# Swaps Across a Two-Helix Minibinder

The target is a WXG100 family type VII secretion protein.

Target sequence: MPQAIGDPDELERFAQSLRHFIDTLNESVNGLNHSFAALGDTWQDAKRARFEEEYAALLQQLRMFESSASDQIPYLLTLAARLRDYLQS

Starting binder: MSDDEKKKELEKILKALQKILEAAEKLTNAIKTVEKNNPDEEYQLEPQLNPFLEALKEFIKDVEEALKS

Computed backbone of the complex, before any changes:
């Protein structure tokens, strides 16, 4: 009931949290991809195929989340700006 | 590539995965806060984040086991 009016600073902080996570993902995935390429033929035990399947599934989940978060960031920033204008009027 | 090079690359993978996990856990807290304070907004992030966190923790565990081998 009393939470009908949002906090524009909180919405901006959340958008910044999403952007920071996306930046962290991009940096870390680059490192992961290089290290997986370097593993190449050196890892020949029975776990190799399962390990690669898990990594591929993880990357797909990361890509889906990144897409959703990227769509949310401009929405959150627009909402914060509109709320800030309302509160100052 | 030698067994030492394999372990070196697995350690790099583990470190990157742990960095992602730390960031994801911080984001989980931020999502809970914004949902608590903005209950009329529905964010489509949590259904994707929770399965990701579970998969990430399992993968980290598998990398840790590979390092012990």
């Amino acid at each position: 009931m009393p939470q009908a009016i949002g906090d524009p600073d909180e919405l901006e902080r959340f958008a910044q949290s999403l952007r920071h996570f996306i930046d962290t993902l991009n940096e870390s995935v680059n490192g992961l991809n290089h290290s997986f390429a370097a593993l190449g033929d050196t890892w020949q035990d029975a776990k190799r195929a399962r390990f690669e399947e898990e990594y591929a599934a993880l990357l797909q989940q990361l890509r889906m989340f990144e897409s959703s978060a990227s769509d949310q960031i401009p929405y959150l920033l627009t909402l914060a700006a509109r709320l800030r204008d309302y509160l100052q009027s | 590539m030698s067994d030492d090079e394999k372990k070196k690359e697995l350690e790099k993978i583990l470190k990157a995965l742990q960095k992602i996990l730390e960031a994801a856990e911080k984001l989980t807290n931020a999502i809970k806060t914004v949902e608590k304070n903005n209950p009329d907004e529905e964010y489509q992030l949590e259904p994707q984040l929770n399965p990701f966190l579970e998969a990430l923790k399992e993968f980290i565990k598998d990398v840790e086991e590979a390092l012990k081998s």

Every structure and every outcome below was computed, with each mutant judged at its modelled binding interface; nothing was measured.

## 1. p.Lys12Gln/p.Leu27Ile

Relative to the best design so far, p.Lys12Gln/p.Leu27Ile was predicted to leave complex formation with the target unaffected, so neither swap was kept. Both sit in the binder's helix 1. Residue 12 only grazed the target's Ser35, before and after. Leu27 had lain against the target's Ser17, Leu18, Phe21 and Phe65; isoleucine gained Phe14 but lost Phe65. The two side chains are equally greasy and alike in size, which may be why little changed.

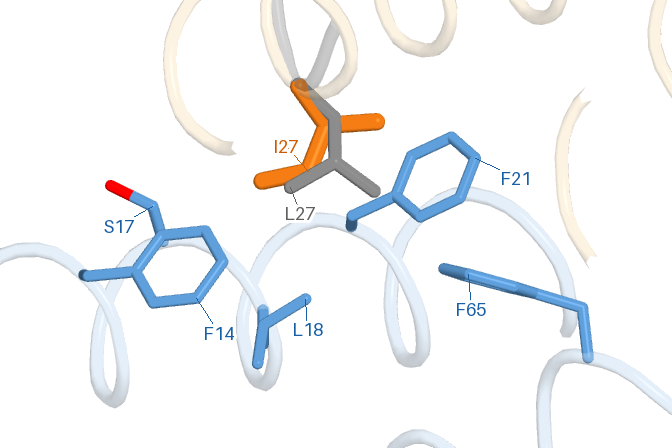
Close-up of p.Leu27Ile, with the old side chain in gray, the new one in orange and the target's Phe14, Ser17, Leu18, Phe21 and Phe65 in blue. In every panel, a dashed line is a polar contact in that particular model; the text goes by what most predictions agree on, which may be fewer bonds.

## 2. p.Glu9Ile/p.Glu41Gln

Upon p.Glu9Ile/p.Glu41Gln, the complex was predicted to form as readily as before, and the best design so far stood. In helix 1, Glu9 had hydrogen-bonded to the target's Ser35 and rested on Ala38 and Leu39. Isoleucine touched all three through packing alone. In the loop, residue 41 kept its hydrogen bond to the target's Tyr75. Isoleucine's fit with nonpolar Ala38 and Leu39 may have offset the lost hydrogen bond.

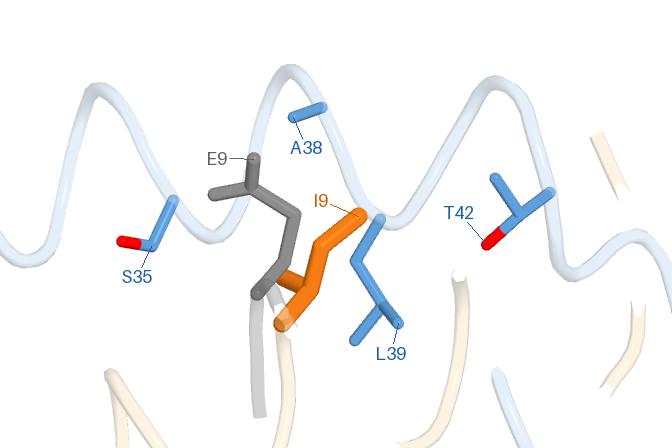
Close-up of p.Glu9Ile near the target's Ser35, Ala38, Leu39 and Thr42.

## 3. p.Ile13Tyr/p.Ile20Phe

The interface with the target after p.Ile13Tyr/p.Ile20Phe was predicted to be less stable, and both helix 1 swaps were dropped. Tyr13 kept its predecessor's contacts with the target's Leu32, Ser35 and Phe36. Phe20 held Leu25 and Ser28 and added Leu32 and Leu62. Elsewhere, however, the binder's Glu9 lost its hydrogen bond to Ser35, and Lys6 came away from Trp43. The bulkier aromatic rings may have crowded the interface, though the pair cannot be separated.

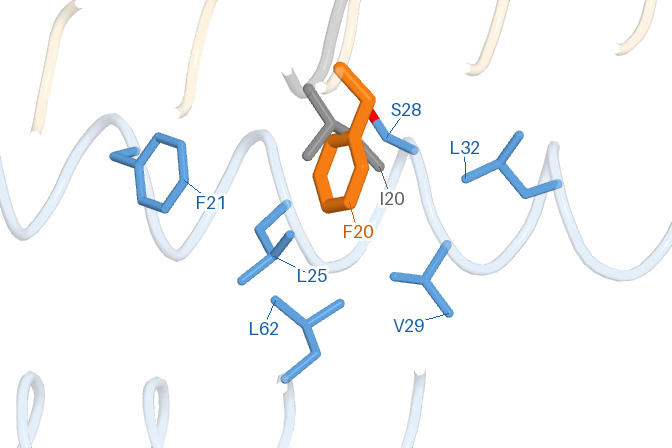
Close-up of p.Ile20Phe near the target's Phe21, Leu25, Ser28, Val29, Leu32 and Leu62.

## 4. p.Ile13Leu/p.Thr33Ile/p.Leu49Phe

With p.Ile13Leu/p.Thr33Ile/p.Leu49Phe in the binder, the mutant was predicted to be on par with the best design so far, which stayed unchanged. In helix 1, Leu13 held the target's Leu32 and Ser35 but lost Phe36, while residue 33 merely brushed Glu10 either way. In helix 2, Phe49 kept Phe65 and reached Phe21. At position 13, leucine matches isoleucine in size and greasiness, a plausible reason it was tolerated.

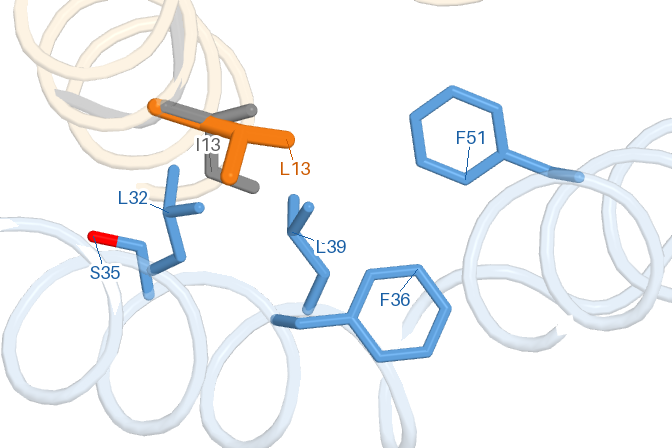
Close-up of p.Ile13Leu near the target's Leu32, Ser35, Phe36, Leu39 and Phe51.

## 5. p.Glu9Met/p.Ile31Met/p.Asn38Trp

Relative to the best design so far, p.Glu9Met/p.Ile31Met/p.Asn38Trp was predicted to leave complex formation with the target unaffected; nothing was carried forward. In helix 1, Met9 gave up the hydrogen bond to the target's Ser35 but stayed on Ala38 and Leu39, and Met31 stayed on Phe14. In the loop, Asn38 had only skimmed the target, whereas Trp38 settled against Gly6, Leu11 and Leu79. The contacts do not explain why this larger footprint brought no gain.

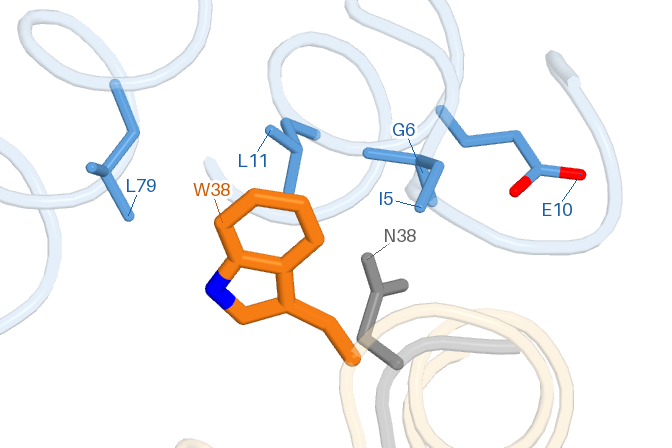
Close-up of p.Asn38Trp near the target's Ile5, Gly6, Glu10, Leu11 and Leu79.

## 6. p.Lys6Met/p.Ala23Pro

Upon p.Lys6Met/p.Ala23Pro, the complex was predicted to form as readily, and the swaps were set aside. Both positions lie in helix 1. Met6 stayed against the target's Trp43 but left Leu39; Pro23 stayed against Phe21 but left Thr24. Proline usually strains a helix, yet no penalty appeared, and the contacts do not say why.

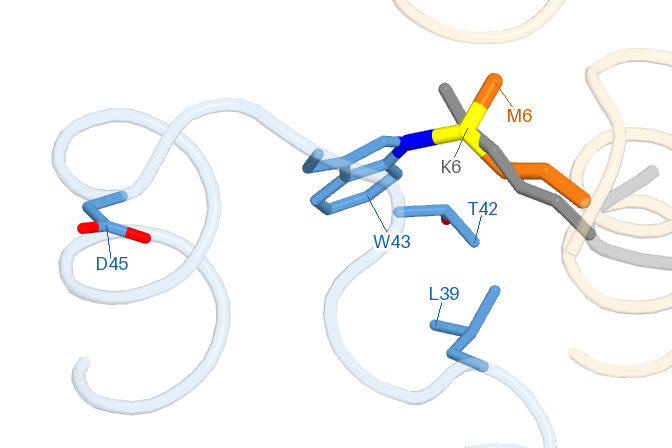
Close-up of p.Lys6Met near the target's Leu39, Thr42, Trp43 and Asp45.

## 7. p.Ala30Val/p.Leu45Met

The interface with the target after p.Ala30Val/p.Leu45Met was predicted to be as stable as before, so the best design so far remained. In helix 1, Val30 kept the target's Phe14 and added Ser17. In helix 2, Met45 held Phe14, Leu18, Phe65, Ser68 and Gln72, losing only Ala69. Methionine is about as greasy as leucine, which probably let it stand in.

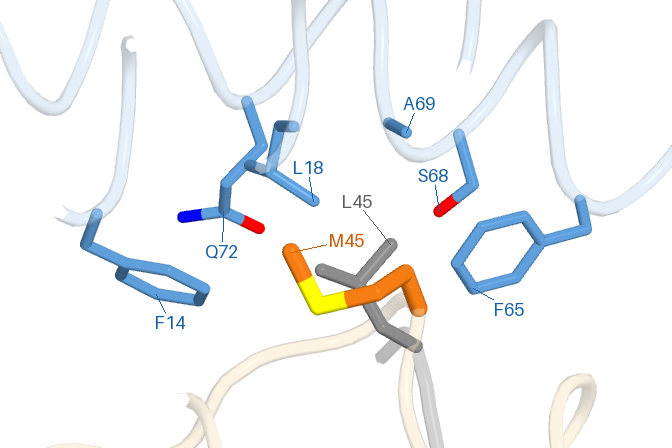
Close-up of p.Leu45Met near the target's Phe14, Leu18, Phe65, Ser68, Ala69 and Gln72.

## 8. p.Val34Met/p.Leu49Ile/p.Asp62Leu

With p.Val34Met/p.Leu49Ile/p.Asp62Leu in the binder, the mutant was predicted to be on par with the best design so far, and no swap was retained. Met34, in helix 1, kept the target's Phe14 and added Glu10 and Leu11. In helix 2, Ile49 stayed on Phe65. Asp62 had formed a salt bridge with the target's Arg50 while sitting near the like-charged Glu54; Leu62 packed against both, and against Phe51. Losing an attraction and a repulsion together may have evened out.

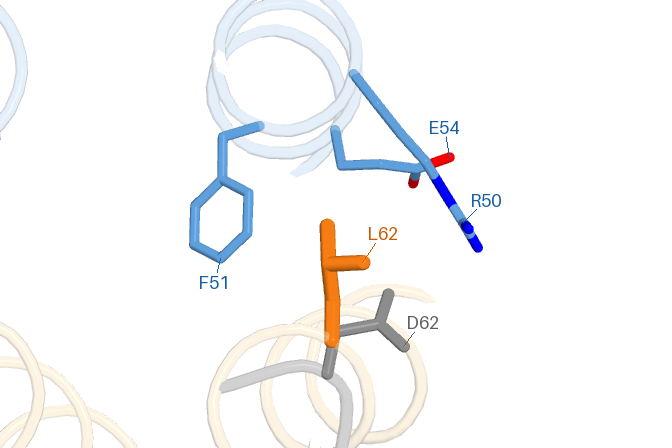
Close-up of p.Asp62Leu near the target's Arg50, Phe51 and Glu54.

## 9. p.Leu10Phe/p.Leu27Gly/p.Pro39Thr

Relative to the best design so far, p.Leu10Phe/p.Leu27Gly/p.Pro39Thr was predicted to disfavor complex formation with the target strongly, and it was discarded. In helix 1, Phe10 kept the target's Leu39 and Phe51 and gained Trp43. Gly27 retained only a faint touch on Phe21, where leucine had covered Ser17, Leu18, Phe21 and Phe65. In the loop, Thr39 lost Gln3. Glycine has no side chain to cover that greasy patch, a likely contributor, though the three swaps came together.

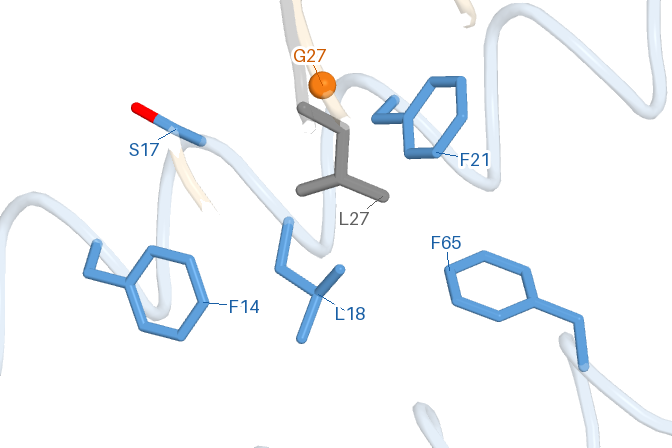
Close-up of p.Leu27Gly near the target's Phe14, Ser17, Leu18, Phe21 and Phe65.

## 10. p.Lys19Ser/p.Leu27Ile/p.Val34Thr

Upon p.Lys19Ser/p.Leu27Ile/p.Val34Thr, all in helix 1, the complex was predicted to form as readily, and the best design so far was unchanged. Ser19 lost the target's Thr24. Ile27 kept Ser17, Leu18 and Phe21 but again missed Phe65. Thr34 remained on Phe14, perhaps because threonine is close to valine in size.

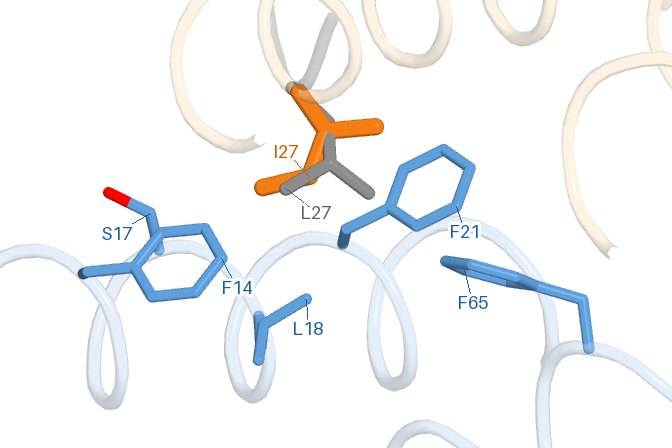
Close-up of p.Leu27Ile near the target's Phe14, Ser17, Leu18, Phe21 and Phe65.

## 11. p.Lys19Glu/p.Asn38Thr/p.Ala66Phe

The interface with the target after p.Lys19Glu/p.Asn38Thr/p.Ala66Phe was predicted to be as stable as before, and none of the swaps was kept. Glu19, in helix 1, lost the target's Thr24, and Thr38, in the loop, still only skimmed the surface. Near the end of helix 2, Phe66 held Trp43 and added Lys47 and Phe51. Meanwhile the binder's Glu9 lost its hydrogen bond to Ser35. The contacts do not settle why the added packing failed to help.

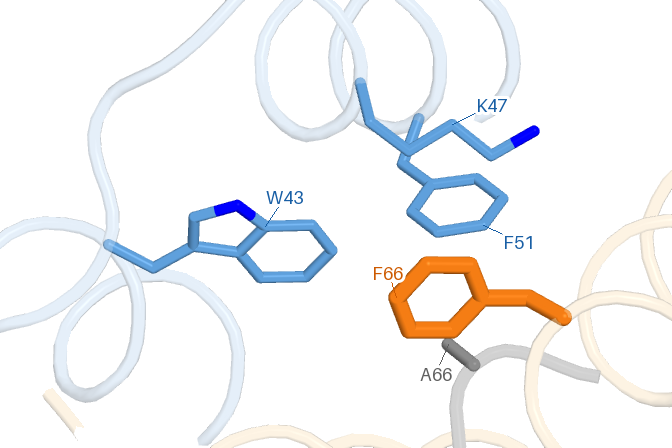
Close-up of p.Ala66Phe near the target's Trp43, Lys47 and Phe51.

## 12. p.Glu9Lys/p.Glu41Arg/p.Phe52Tyr

With p.Glu9Lys/p.Glu41Arg/p.Phe52Tyr in the binder, the mutant was predicted to be a poorer binder than the best design so far, so it went no further. Lys9, in helix 1, kept the target's Ala38 and Leu39 but not the hydrogen bond to Ser35. Arg41, in the loop, lost the hydrogen bond to Tyr75. Tyr52, in helix 2, still met Leu58, Gln61 and Leu62. A positive charge beside nonpolar Ala38 and Leu39 may have been costly, but no single swap can be blamed.

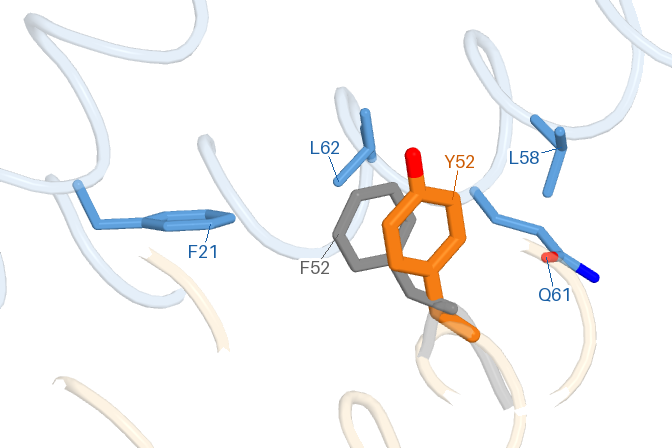
Close-up of p.Phe52Tyr near the target's Phe21, Leu58, Gln61 and Leu62.

## 13. p.Glu9Ala/p.Pro39Val/p.Asp62Lys

Relative to the best design so far, p.Glu9Ala/p.Pro39Val/p.Asp62Lys was predicted to leave complex formation with the target unaffected, and the swaps were not adopted. Ala9, in helix 1, touched only the target's Leu39, and Val39, in the loop, lost Gln3. In helix 2, Lys62 exchanged the salt bridge with Arg50 for one with Glu54. With its charge reversed, residue 62 simply found the opposite partner, which may have kept the balance.

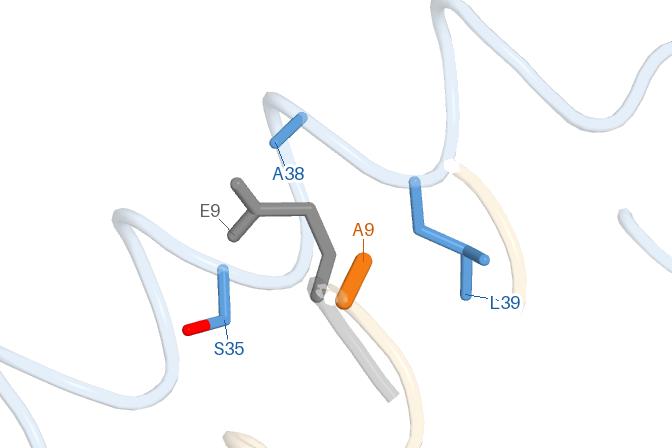
Close-up of p.Glu9Ala near the target's Ser35, Ala38 and Leu39.

## 14. p.Glu9Phe/p.Ile20Glu/p.Ile31Val

Upon p.Glu9Phe/p.Ile20Glu/p.Ile31Val, all in helix 1, the complex was predicted to form far less readily, and the mutant was rejected. Previously Glu9 had met the target's Ser35, Ala38 and Leu39, Ile20 had met Leu25 and Ser28, and Ile31 had met Phe14. The model could not place this mutant reliably, so its new contacts cannot be read. A charged glutamate facing greasy Leu25 is a plausible cause, but not an isolated one.

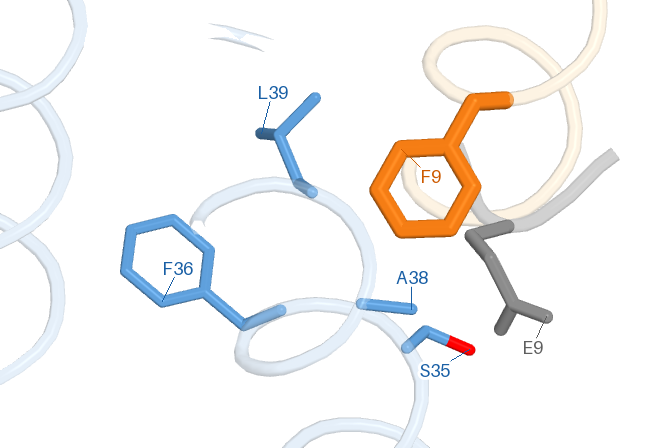
Close-up of p.Glu9Phe near the target's Ser35, Phe36, Ala38 and Leu39.

## 15. p.Ala16Ile/p.Val63Thr

The interface with the target after p.Ala16Ile/p.Val63Thr was predicted to be more stable, and both swaps were carried forward. In helix 1, Ala16 had reached only the target's Leu32; Ile16 kept it and added Ser28 and Gly31. In helix 2, Thr63 stayed on Phe51, as valine had. The larger greasy side chain at 16 probably covered more of the target, though the swaps were not tested apart.

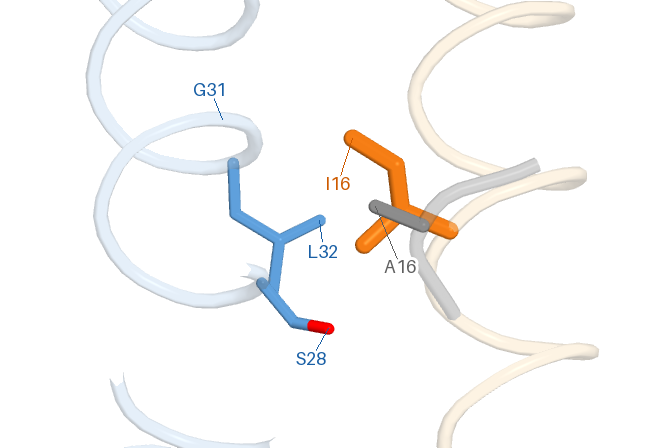
Close-up of p.Ala16Ile near the target's Ser28, Gly31 and Leu32.

## 16. p.Glu9Ile/p.Leu27Met/p.Ala66Leu

With p.Glu9Ile/p.Leu27Met/p.Ala66Leu in the binder, the mutant was predicted to be a better binder than the best design so far, and all three swaps were carried forward. In helix 1, Ile9 again packed against the target's Ser35, Ala38 and Leu39, without the hydrogen bond. Met27 gained Phe14 and lost Phe65. In helix 2, Leu66 kept Trp43 and added Lys47 and Phe51. More greasy surface at 66 may have helped, but the credit is shared.

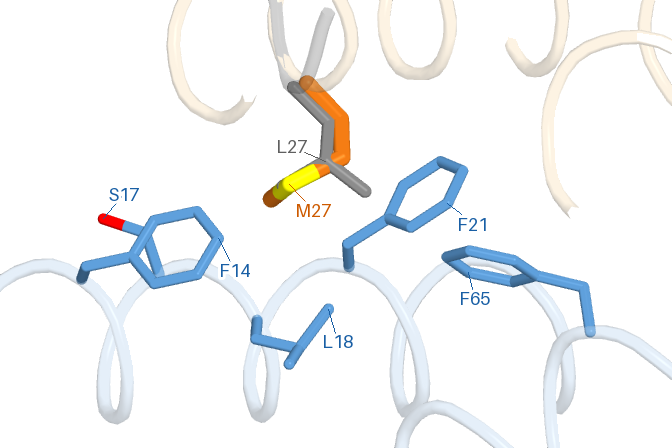
Close-up of p.Leu27Met near the target's Phe14, Ser17, Leu18, Phe21 and Phe65.

## 17. p.Ala55Lys/p.Glu64Lys

Relative to the best design so far, p.Ala55Lys/p.Glu64Lys was predicted to leave complex formation with the target unaffected, so neither helix 2 swap was kept. Lys55 stayed against the target's Leu58, as alanine had, and residue 64 touched nothing in either form. The binder's Gln48 lost its hydrogen bond to Ser68. The greasy part of lysine's long chain may be what let it rest on Leu58.

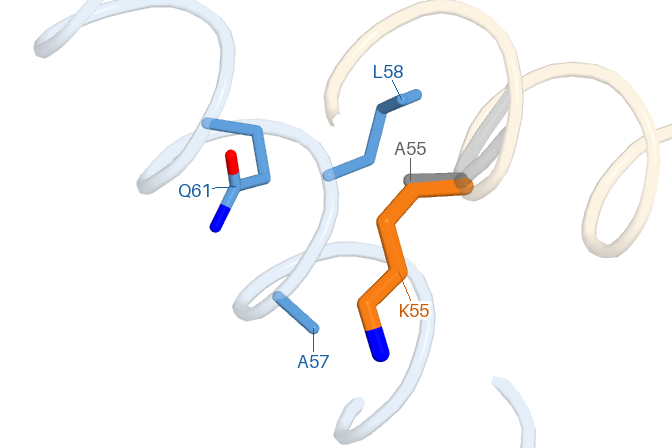
Close-up of p.Ala55Lys near the target's Ala57, Leu58 and Gln61.

## 18. p.Ala23Ser/p.Val34Met/p.Gln48Ala

Upon p.Ala23Ser/p.Val34Met/p.Gln48Ala, the complex was predicted to form more readily, and all three swaps were carried forward. In helix 1, Ser23 stayed on the target's Phe21, while Met34 kept Phe14 and added Leu11 and Leu76. In helix 2, Ala48 traded a hydrogen bond to Ser68 for packing against Phe65. In the binder's loop, Asn38 gained a hydrogen bond to the backbone of Asp7. Methionine's longer greasy chain probably contributed, but the swaps were not separated.

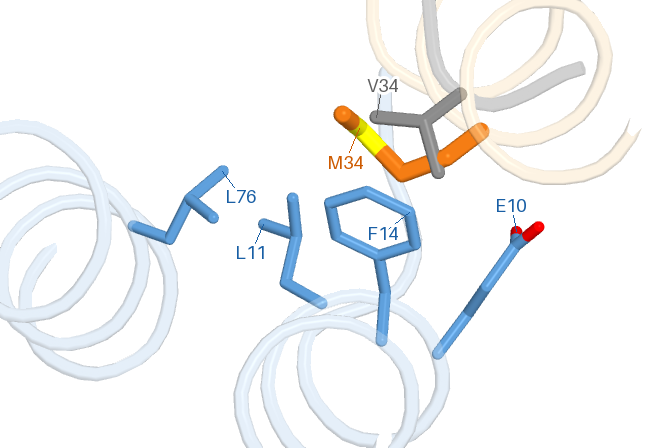
Close-up of p.Val34Met near the target's Glu10, Leu11, Phe14 and Leu76.

## 19. p.Met1Ile/p.Ala30Arg/p.Asn37Glu

The interface with the target after p.Met1Ile/p.Ala30Arg/p.Asn37Glu was predicted to be less stable, and the swaps were dropped. At the start of the chain, Ile1 kept the target's Leu39 and the backbone hydrogen bond to Thr42. In helix 1, Arg30 kept Phe14 and added Ser17, but Glu37 lost both the hydrogen bond and the packing with Glu10. Nearby, Asn38 lost its hydrogen bonds to Asp7 and Glu10. Like charges at Glu37 and the target's Glu10 may have repelled each other.

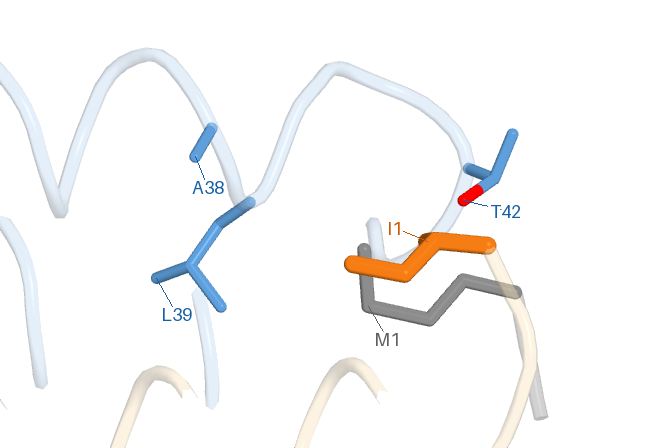
Close-up of p.Met1Ile near the target's Ala38, Leu39 and Thr42.

## The final design

The best design overall was the mutant from trial 18, predicted to be far better than the starting binder. It carries p.Glu9Ile, p.Ala16Ile, p.Ala23Ser, p.Leu27Met, p.Val34Met, p.Gln48Ala, p.Val63Thr and p.Ala66Leu.

Final binder: MSDDEKKKILEKILKILQKILESAEKMTNAIKTMEKNNPDEEYQLEPALNPFLEALKEFIKDTEELLKS

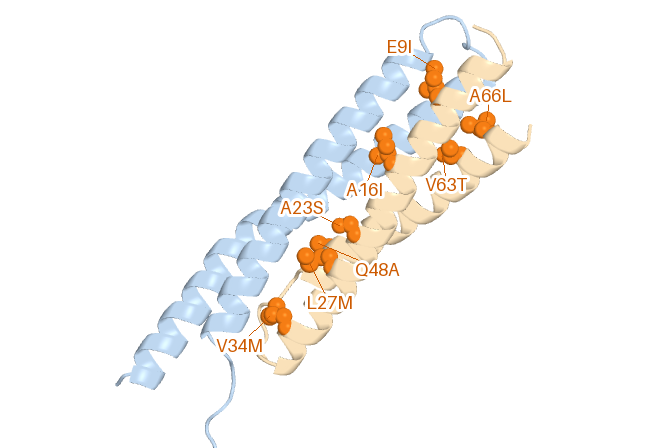
The whole final complex, with the target in pale blue, the binder in pale orange and the side chains that differ from the start as orange spheres.

## What this target wants from a binder

The predictions favor a greasy stripe along helix 1. Position 16 appears to suit isoleucine, and position 27 a flexible or branched greasy side chain: methionine was part of a gain, isoleucine held level, and glycine appeared in a steep loss. Position 34 tolerated threonine and methionine, and methionine was also part of a gain. At position 9, isoleucine, methionine and alanine were all acceptable, while lysine and phenylalanine appeared only in losing mutants. Isoleucine is the safer choice at position 20, since phenylalanine and glutamate both came with losses. Position 13 accepted leucine, but tyrosine came with a loss.

Helix 2 supplies the other greasy face. Position 45 accepted methionine, and position 49 accepted isoleucine or phenylalanine. Leucine at 66 accompanied a gain, whereas phenylalanine there changed nothing. Phe52 is best kept, with some doubt, because its tyrosine swap came with two others. Phe59 sits among the target's Phe36, Phe51 and Tyr55, but was never varied.

Polar groups belong at the rim. Asn37 and Asn38 hydrogen-bond to the target's Glu10 in the final model, and a negative charge at 37 looks risky. Position 62 tolerated aspartate, leucine and lysine, so no particular charge seems necessary there. What to avoid, as far as these combined swaps can show, is charge facing the greasy stripe, missing side chains within it, and extra aromatic bulk in the middle of helix 1.